# A nanobody against a Crossiella single-stranded DNA-binding protein

An isoleucine sits on one strand of our target, a greasy side chain in a site that also holds arginines and glutamates. The target is a single-stranded DNA-binding protein from an unclassified Crossiella, possibly just one domain of it, and our binder is a nanobody. Every structure and binding outcome here was predicted by computer, and none was measured.

Target: MLGDTMITLIGELVADPELRKTSTGTPVCNFTVTSPRRRYDRDAGCWQAALPLILRCTIWRGQAENFVASLREGDRLIVHGRLRPRTFTTSDGASRTALELEIAECGPSLLHSTAVPAPSHVHDEQDIDVDDDTQGHR

Starting nanobody: EVQLQASGGGLVQAGGSLRLSCAASRSKERLILFGWYRQAPGKQRELVASIVNERRRTYPDSVKGRFAISRDNAENTVYLQMNSLKPEDTAVYYCNTLDENFEDFWGQGTQVTVSS

Numbering runs sequentially along each chain, without an antibody scheme. At the start, the nanobody's CDR1 and CDR2 loops lay against target Val14, Ala15, Leu51 and Ile54, while CDR3 reached target Arg56, Arg86, Ser91 and Arg96. Each trial made replacements in the best nanobody so far, the working design.

## 1. E103S

With E103S, predicted binding was far weaker. Glu103 in CDR3 had rested on target Thr90 and hydrogen-bonded to Ser91, including its backbone. With serine, the model could not place the nanobody reliably. Glutamate's reach and hydrogen bonds probably outweighed any repulsion from nearby target Asp92.

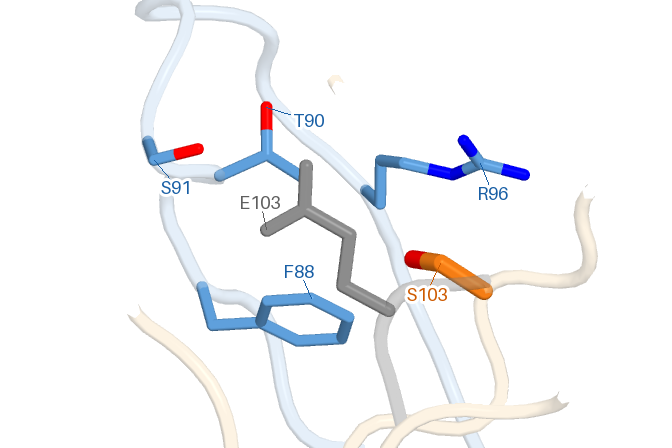
E103S with target Phe88, Thr90, Ser91 and Arg96, showing the old side chain in gray, the new in orange and the target in blue. The close-ups each come from a single predicted structure, whose polar contacts are dashed; the text counts only contacts that most of the models share.

## 2. Y59V/N101Q

Y59V/N101Q ranked higher and became the working design. CDR2 position 59 only grazed target Ala49, before and after. In CDR3, the longer Gln101 kept asparagine's backbone hydrogen bond to target Arg86 and added a side-chain bond. That plausibly helped, although the two replacements were not separated.

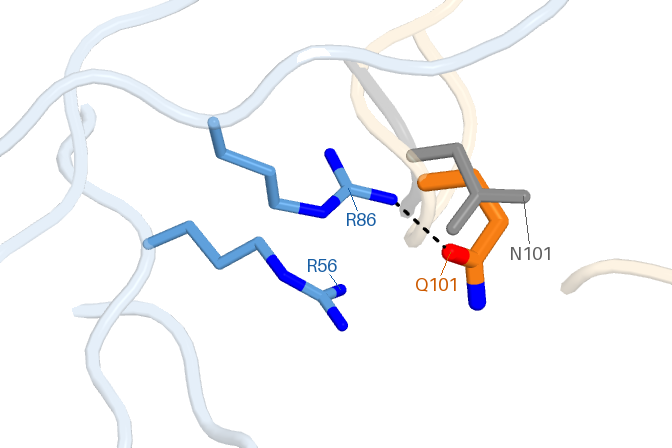
N101Q beside target Arg56 and Arg86.

## 3. I32F

Predicted affinity fell sharply with I32F. Both side chains at this CDR1 position lay against target Val14 and Thr32, while framework Asp61 lost its contact with target Gln48. The ring may have been too bulky, but the contacts did little to explain so large a drop.

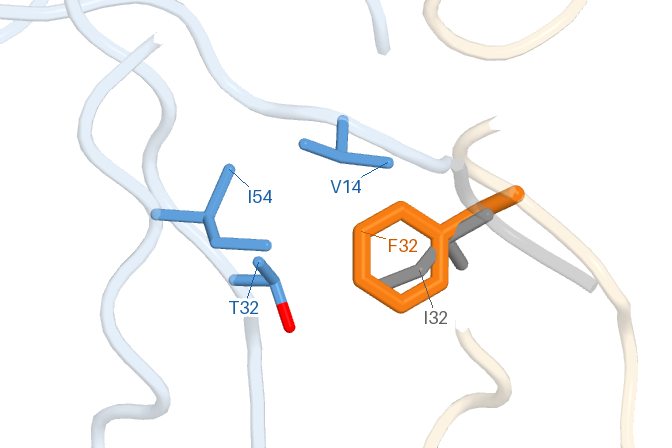
I32F with target Val14, Thr32 and Ile54.

## 4. R30M/N53S

R30M/N53S was far less likely to bind, by the model, and gave no dependable complex. Arg30 in CDR1 had leaned on target Ala15, and Asn53 in CDR2 had hydrogen-bonded to target Glu73 and the Val14 backbone. Either replacement, or both, could have been responsible.

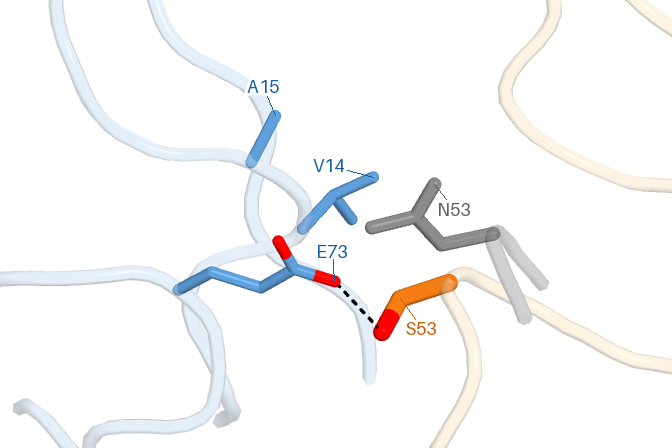
N53S near target Val14, Ala15 and Glu73.

## 5. V52A/T58E

The CDR2 pair V52A/T58E ranked lower. Val52 had nestled against target Val14 and Thr34, whereas alanine hardly reached Val14. Glu58 traded threonine's light contacts around target Ala49 for a brush with Pro36, and binder Asn53 lost its bond to target Glu73. Thinner nonpolar packing was one likely cost.

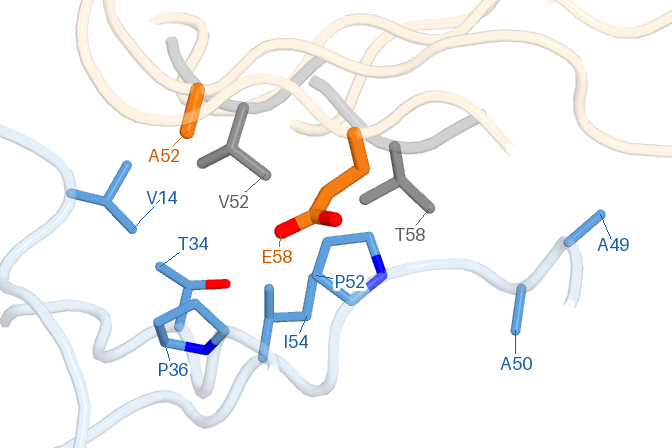
V52A/T58E among target Val14, Thr34, Pro36, Ala49, Ala50, Pro52 and Ile54.

## 6. L33Y/F102Q

L33Y/F102Q weakened predicted binding. In CDR1, Leu33 had touched target Ile54, but tyrosine lay on Leu51 and Pro52. In CDR3, Phe102 had covered target Thr32, Ile54, Leu55 and Arg56; glutamine kept only Ile54, adding a hydrogen bond to its backbone. A polar amide may have covered this patch poorly, though the whole nanobody also shifted.

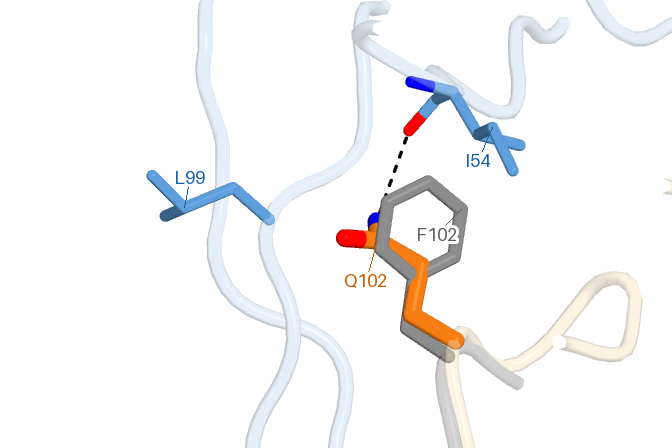
F102Q with target Ile54 and Leu99, the old binder laid onto the new pose.

## 7. R55H/L98Y

R55H/L98Y ranked far lower. Arg55 in CDR2 had skimmed target Glu12 and Glu73, while histidine made no lasting contact. Neither did CDR3 position 98, before or after. Binder Gln101 also lost its side-chain bond to target Arg86. Removing positive charge near two glutamates may have hurt, or tyrosine may have disturbed CDR3.

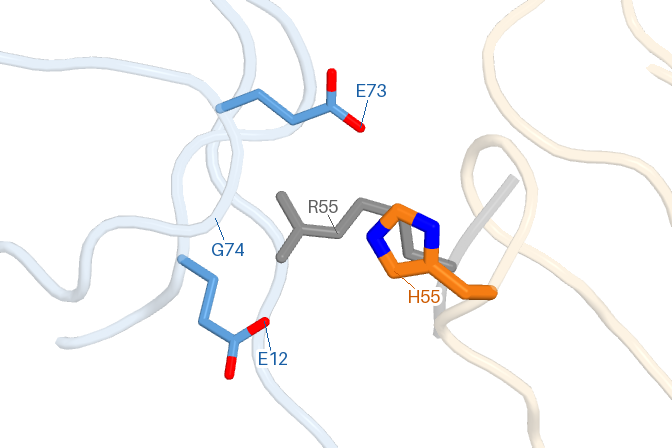
R55H near target Glu12, Glu73 and Gly74.

## 8. L98V/D104S

Predicted affinity decreased greatly with L98V/D104S, and no reliable pose emerged. Both positions lie in CDR3. Leu98 had made no persistent contact, but Asp104 had formed a salt bridge with target Arg96. Losing that charge pair was the likelier cause, though it was not tested alone.

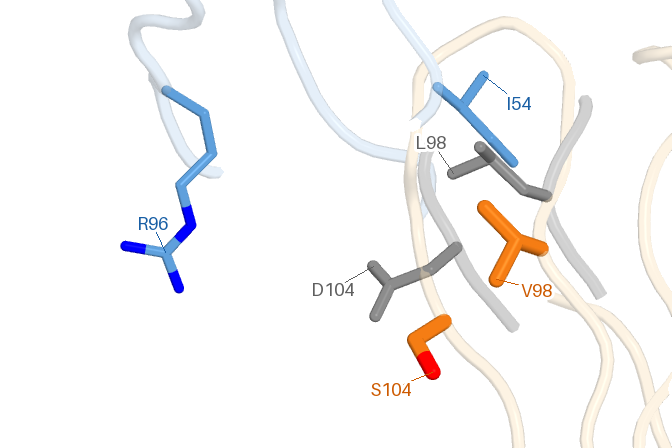
L98V/D104S with target Ile54 and Arg96.

## 9. N53G/Q101N

N53G/Q101N was less likely to bind, by the model. Glycine gave up Asn53's hydrogen bonds to target Val14 and Glu73. Asn101 kept its backbone bond to target Arg86, but its side chain bonded to target Arg56 instead. Either change in bonding could have mattered.

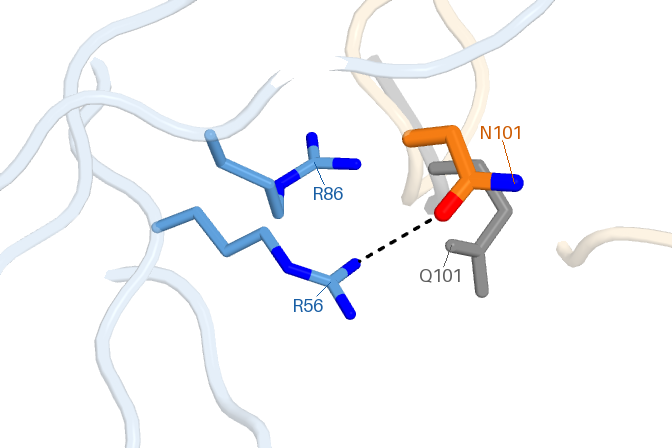
Q101N beside target Arg56 and Arg86.

## 10. Q101D

Q101D left predicted binding about the same, so Gln101 stayed. Aspartate kept the backbone bond to target Arg86 and exchanged the side-chain bond for a salt bridge with target Arg56. With two arginines nearby, one polar partnership apparently substituted for another.

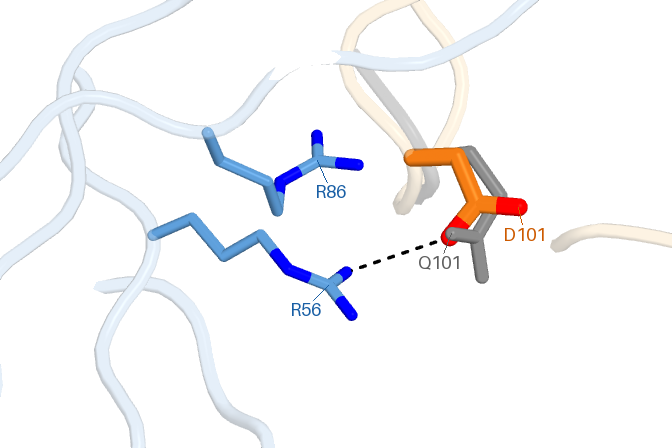
Q101D beside target Arg56 and Arg86.

## 11. F102M

F102M increased predicted affinity and joined the working design. Like phenylalanine, methionine lay on target Ile54 and Arg56, but it left Thr32 and Leu55 and reached Ala98. Binder Leu98 also settled onto Ile54 as Leu33 left it. A flexible, nonpolar chain seemed to suit this patch better than a rigid ring.

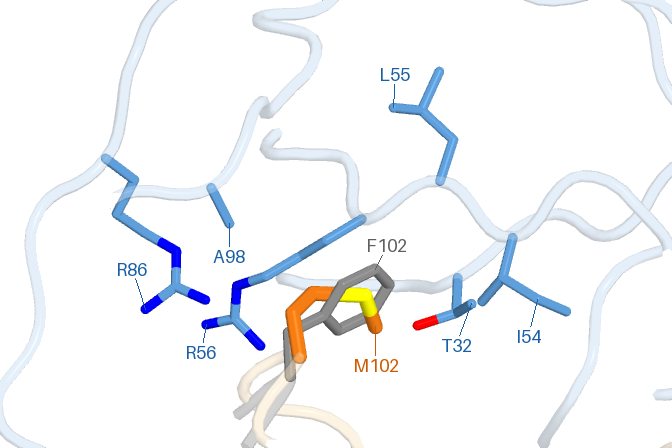
F102M among target Thr32, Ile54, Leu55, Arg56, Arg86 and Ala98.

## 12. S50L/E100F

S50L/E100F ranked lower. In CDR2, Leu50 pressed on target Pro52, which serine had only brushed. In CDR3, Phe100 kept the backbone bond to target Arg56 and reached Ala15. However, binder Arg30 lost Ala15, and Thr58 lost target Ala49 and Ala50. The added bulk may simply have displaced existing contacts.

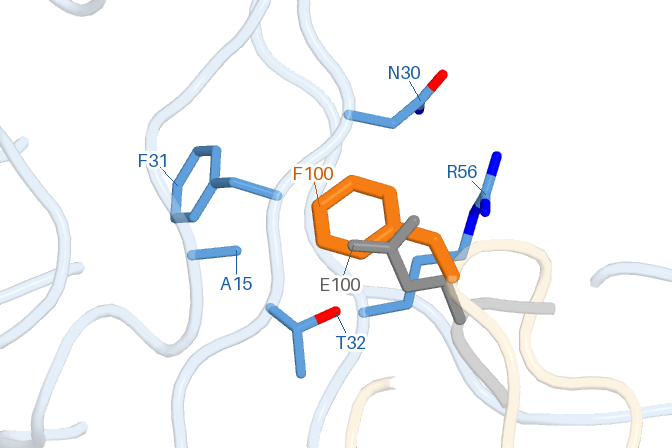
E100F with target Ala15, Asn30, Phe31, Thr32 and Arg56.

## 13. N53G

N53G alone ranked about level, and Asn53 stayed. Glycine surrendered the packing and hydrogen bond at target Val14, so these looked dispensable. That cast suspicion on the partner replacements in trials 4 and 9, although the working design had since changed.

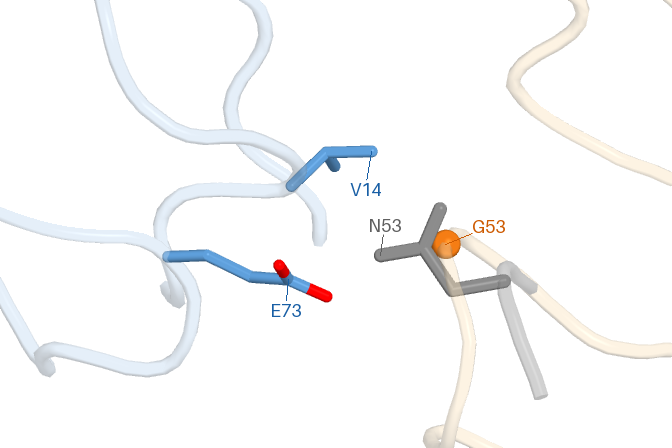
N53G near target Val14 and Glu73.

## 14. R56N/E100D

Predicted binding grew stronger with R56N/E100D, which was carried forward. In CDR2, Asn56 replaced arginine's salt bridge to target Glu12 with a hydrogen bond, and binder Asn53 turned from target Val14 to Glu12. Asp100 preserved the backbone bond to target Arg56. Binder Ile32 gained target Ile54, and Leu33 gained Pro52. Shorter side chains may have allowed closer seating, but neither earned the credit alone.

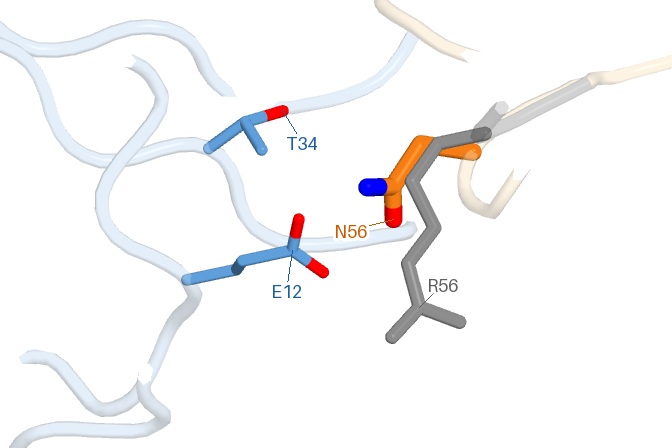
R56N with target Glu12 and Thr34.

## 15. L33F/D99L

L33F/D99L ranked far lower, with no trustworthy placement of the nanobody. Leu33 had rested on target Pro52, while Asp99 in CDR3 had made no sustained target contact. The lost contacts alone hardly explained the result.

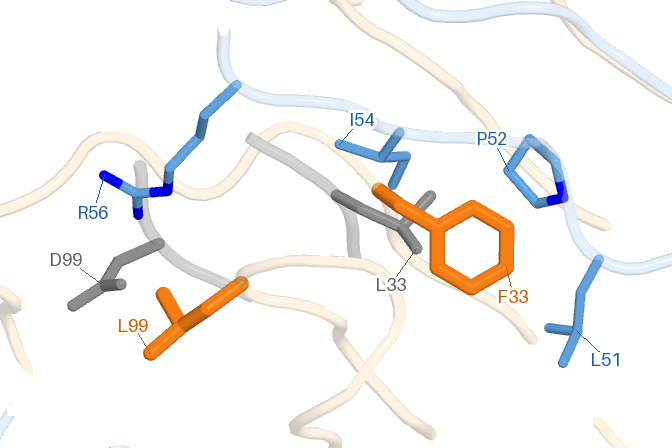
L33F/D99L with target Leu51, Pro52, Ile54 and Arg56.

## 16. L33F/S50T

Predicted affinity was essentially unchanged by L33F/S50T, which was not kept. Phe33 spread from target Pro52 onto Leu51 and Ile54, and Thr50 firmed up serine's faint contact with Pro52, while binder Thr58 lost target Ala50. Since phenylalanine was tolerated here, D99L became the main suspect in trial 15. Asp99 may have supported the shape of CDR3.

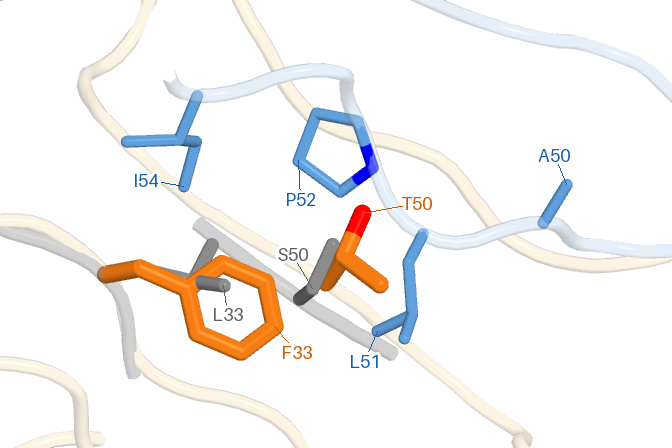
L33F/S50T with target Ala50, Leu51, Pro52 and Ile54.

## What this target wants

The best design came from trial 14 and carried Y59V, N101Q, F102M, R56N and E100D. It ranked far higher than the start, with a confidently predicted interface.

Final nanobody: EVQLQASGGGLVQAGGSLRLSCAASRSKERLILFGWYRQAPGKQRELVASIVNERNRTVPDSVKGRFAISRDNAENTVYLQMNSLKPEDTAVYYCNTLDDQMEDFWGQGTQVTVSS

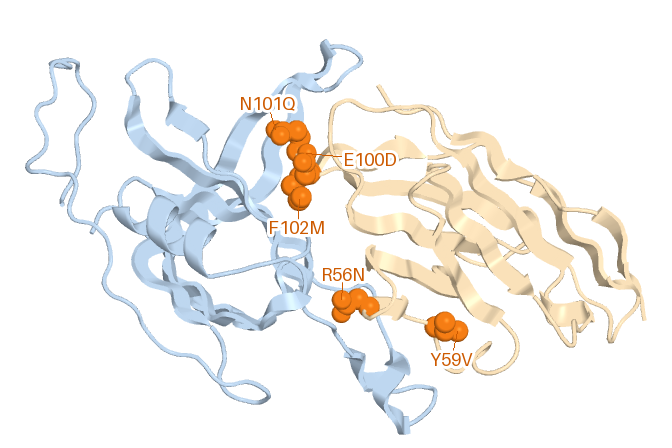
The final complex, with the target pale blue, the binder pale orange and side chains that differ from the start as orange spheres.

The predictions favored nonpolar cover for target Val14 and Ile54, supplied by binder Ile32, Val52, Leu98 and Met102. Methionine did better than phenylalanine at binder position 102, and isoleucine far better than phenylalanine at 32.

Around that patch, they favored polar partners. In CDR3, these were Glu103 for target Ser91, Asp104 for target Arg96, and glutamine or aspartate at 101 for target Arg86 or Arg56. In CDR2, Asn53 and Asn56 hydrogen-bonded to target Glu12, and Arg55 ended up forming salt bridges with Glu12 and Glu73, though position 53 had also tolerated glycine.

The changes to avoid, by these predictions, were serine at binder position 103 and, on the less certain evidence of paired replacements, removing Asp99, Asp104 or Arg55. Extra bulk was no safe route either: larger nonpolar side chains often added contacts without improving predicted binding.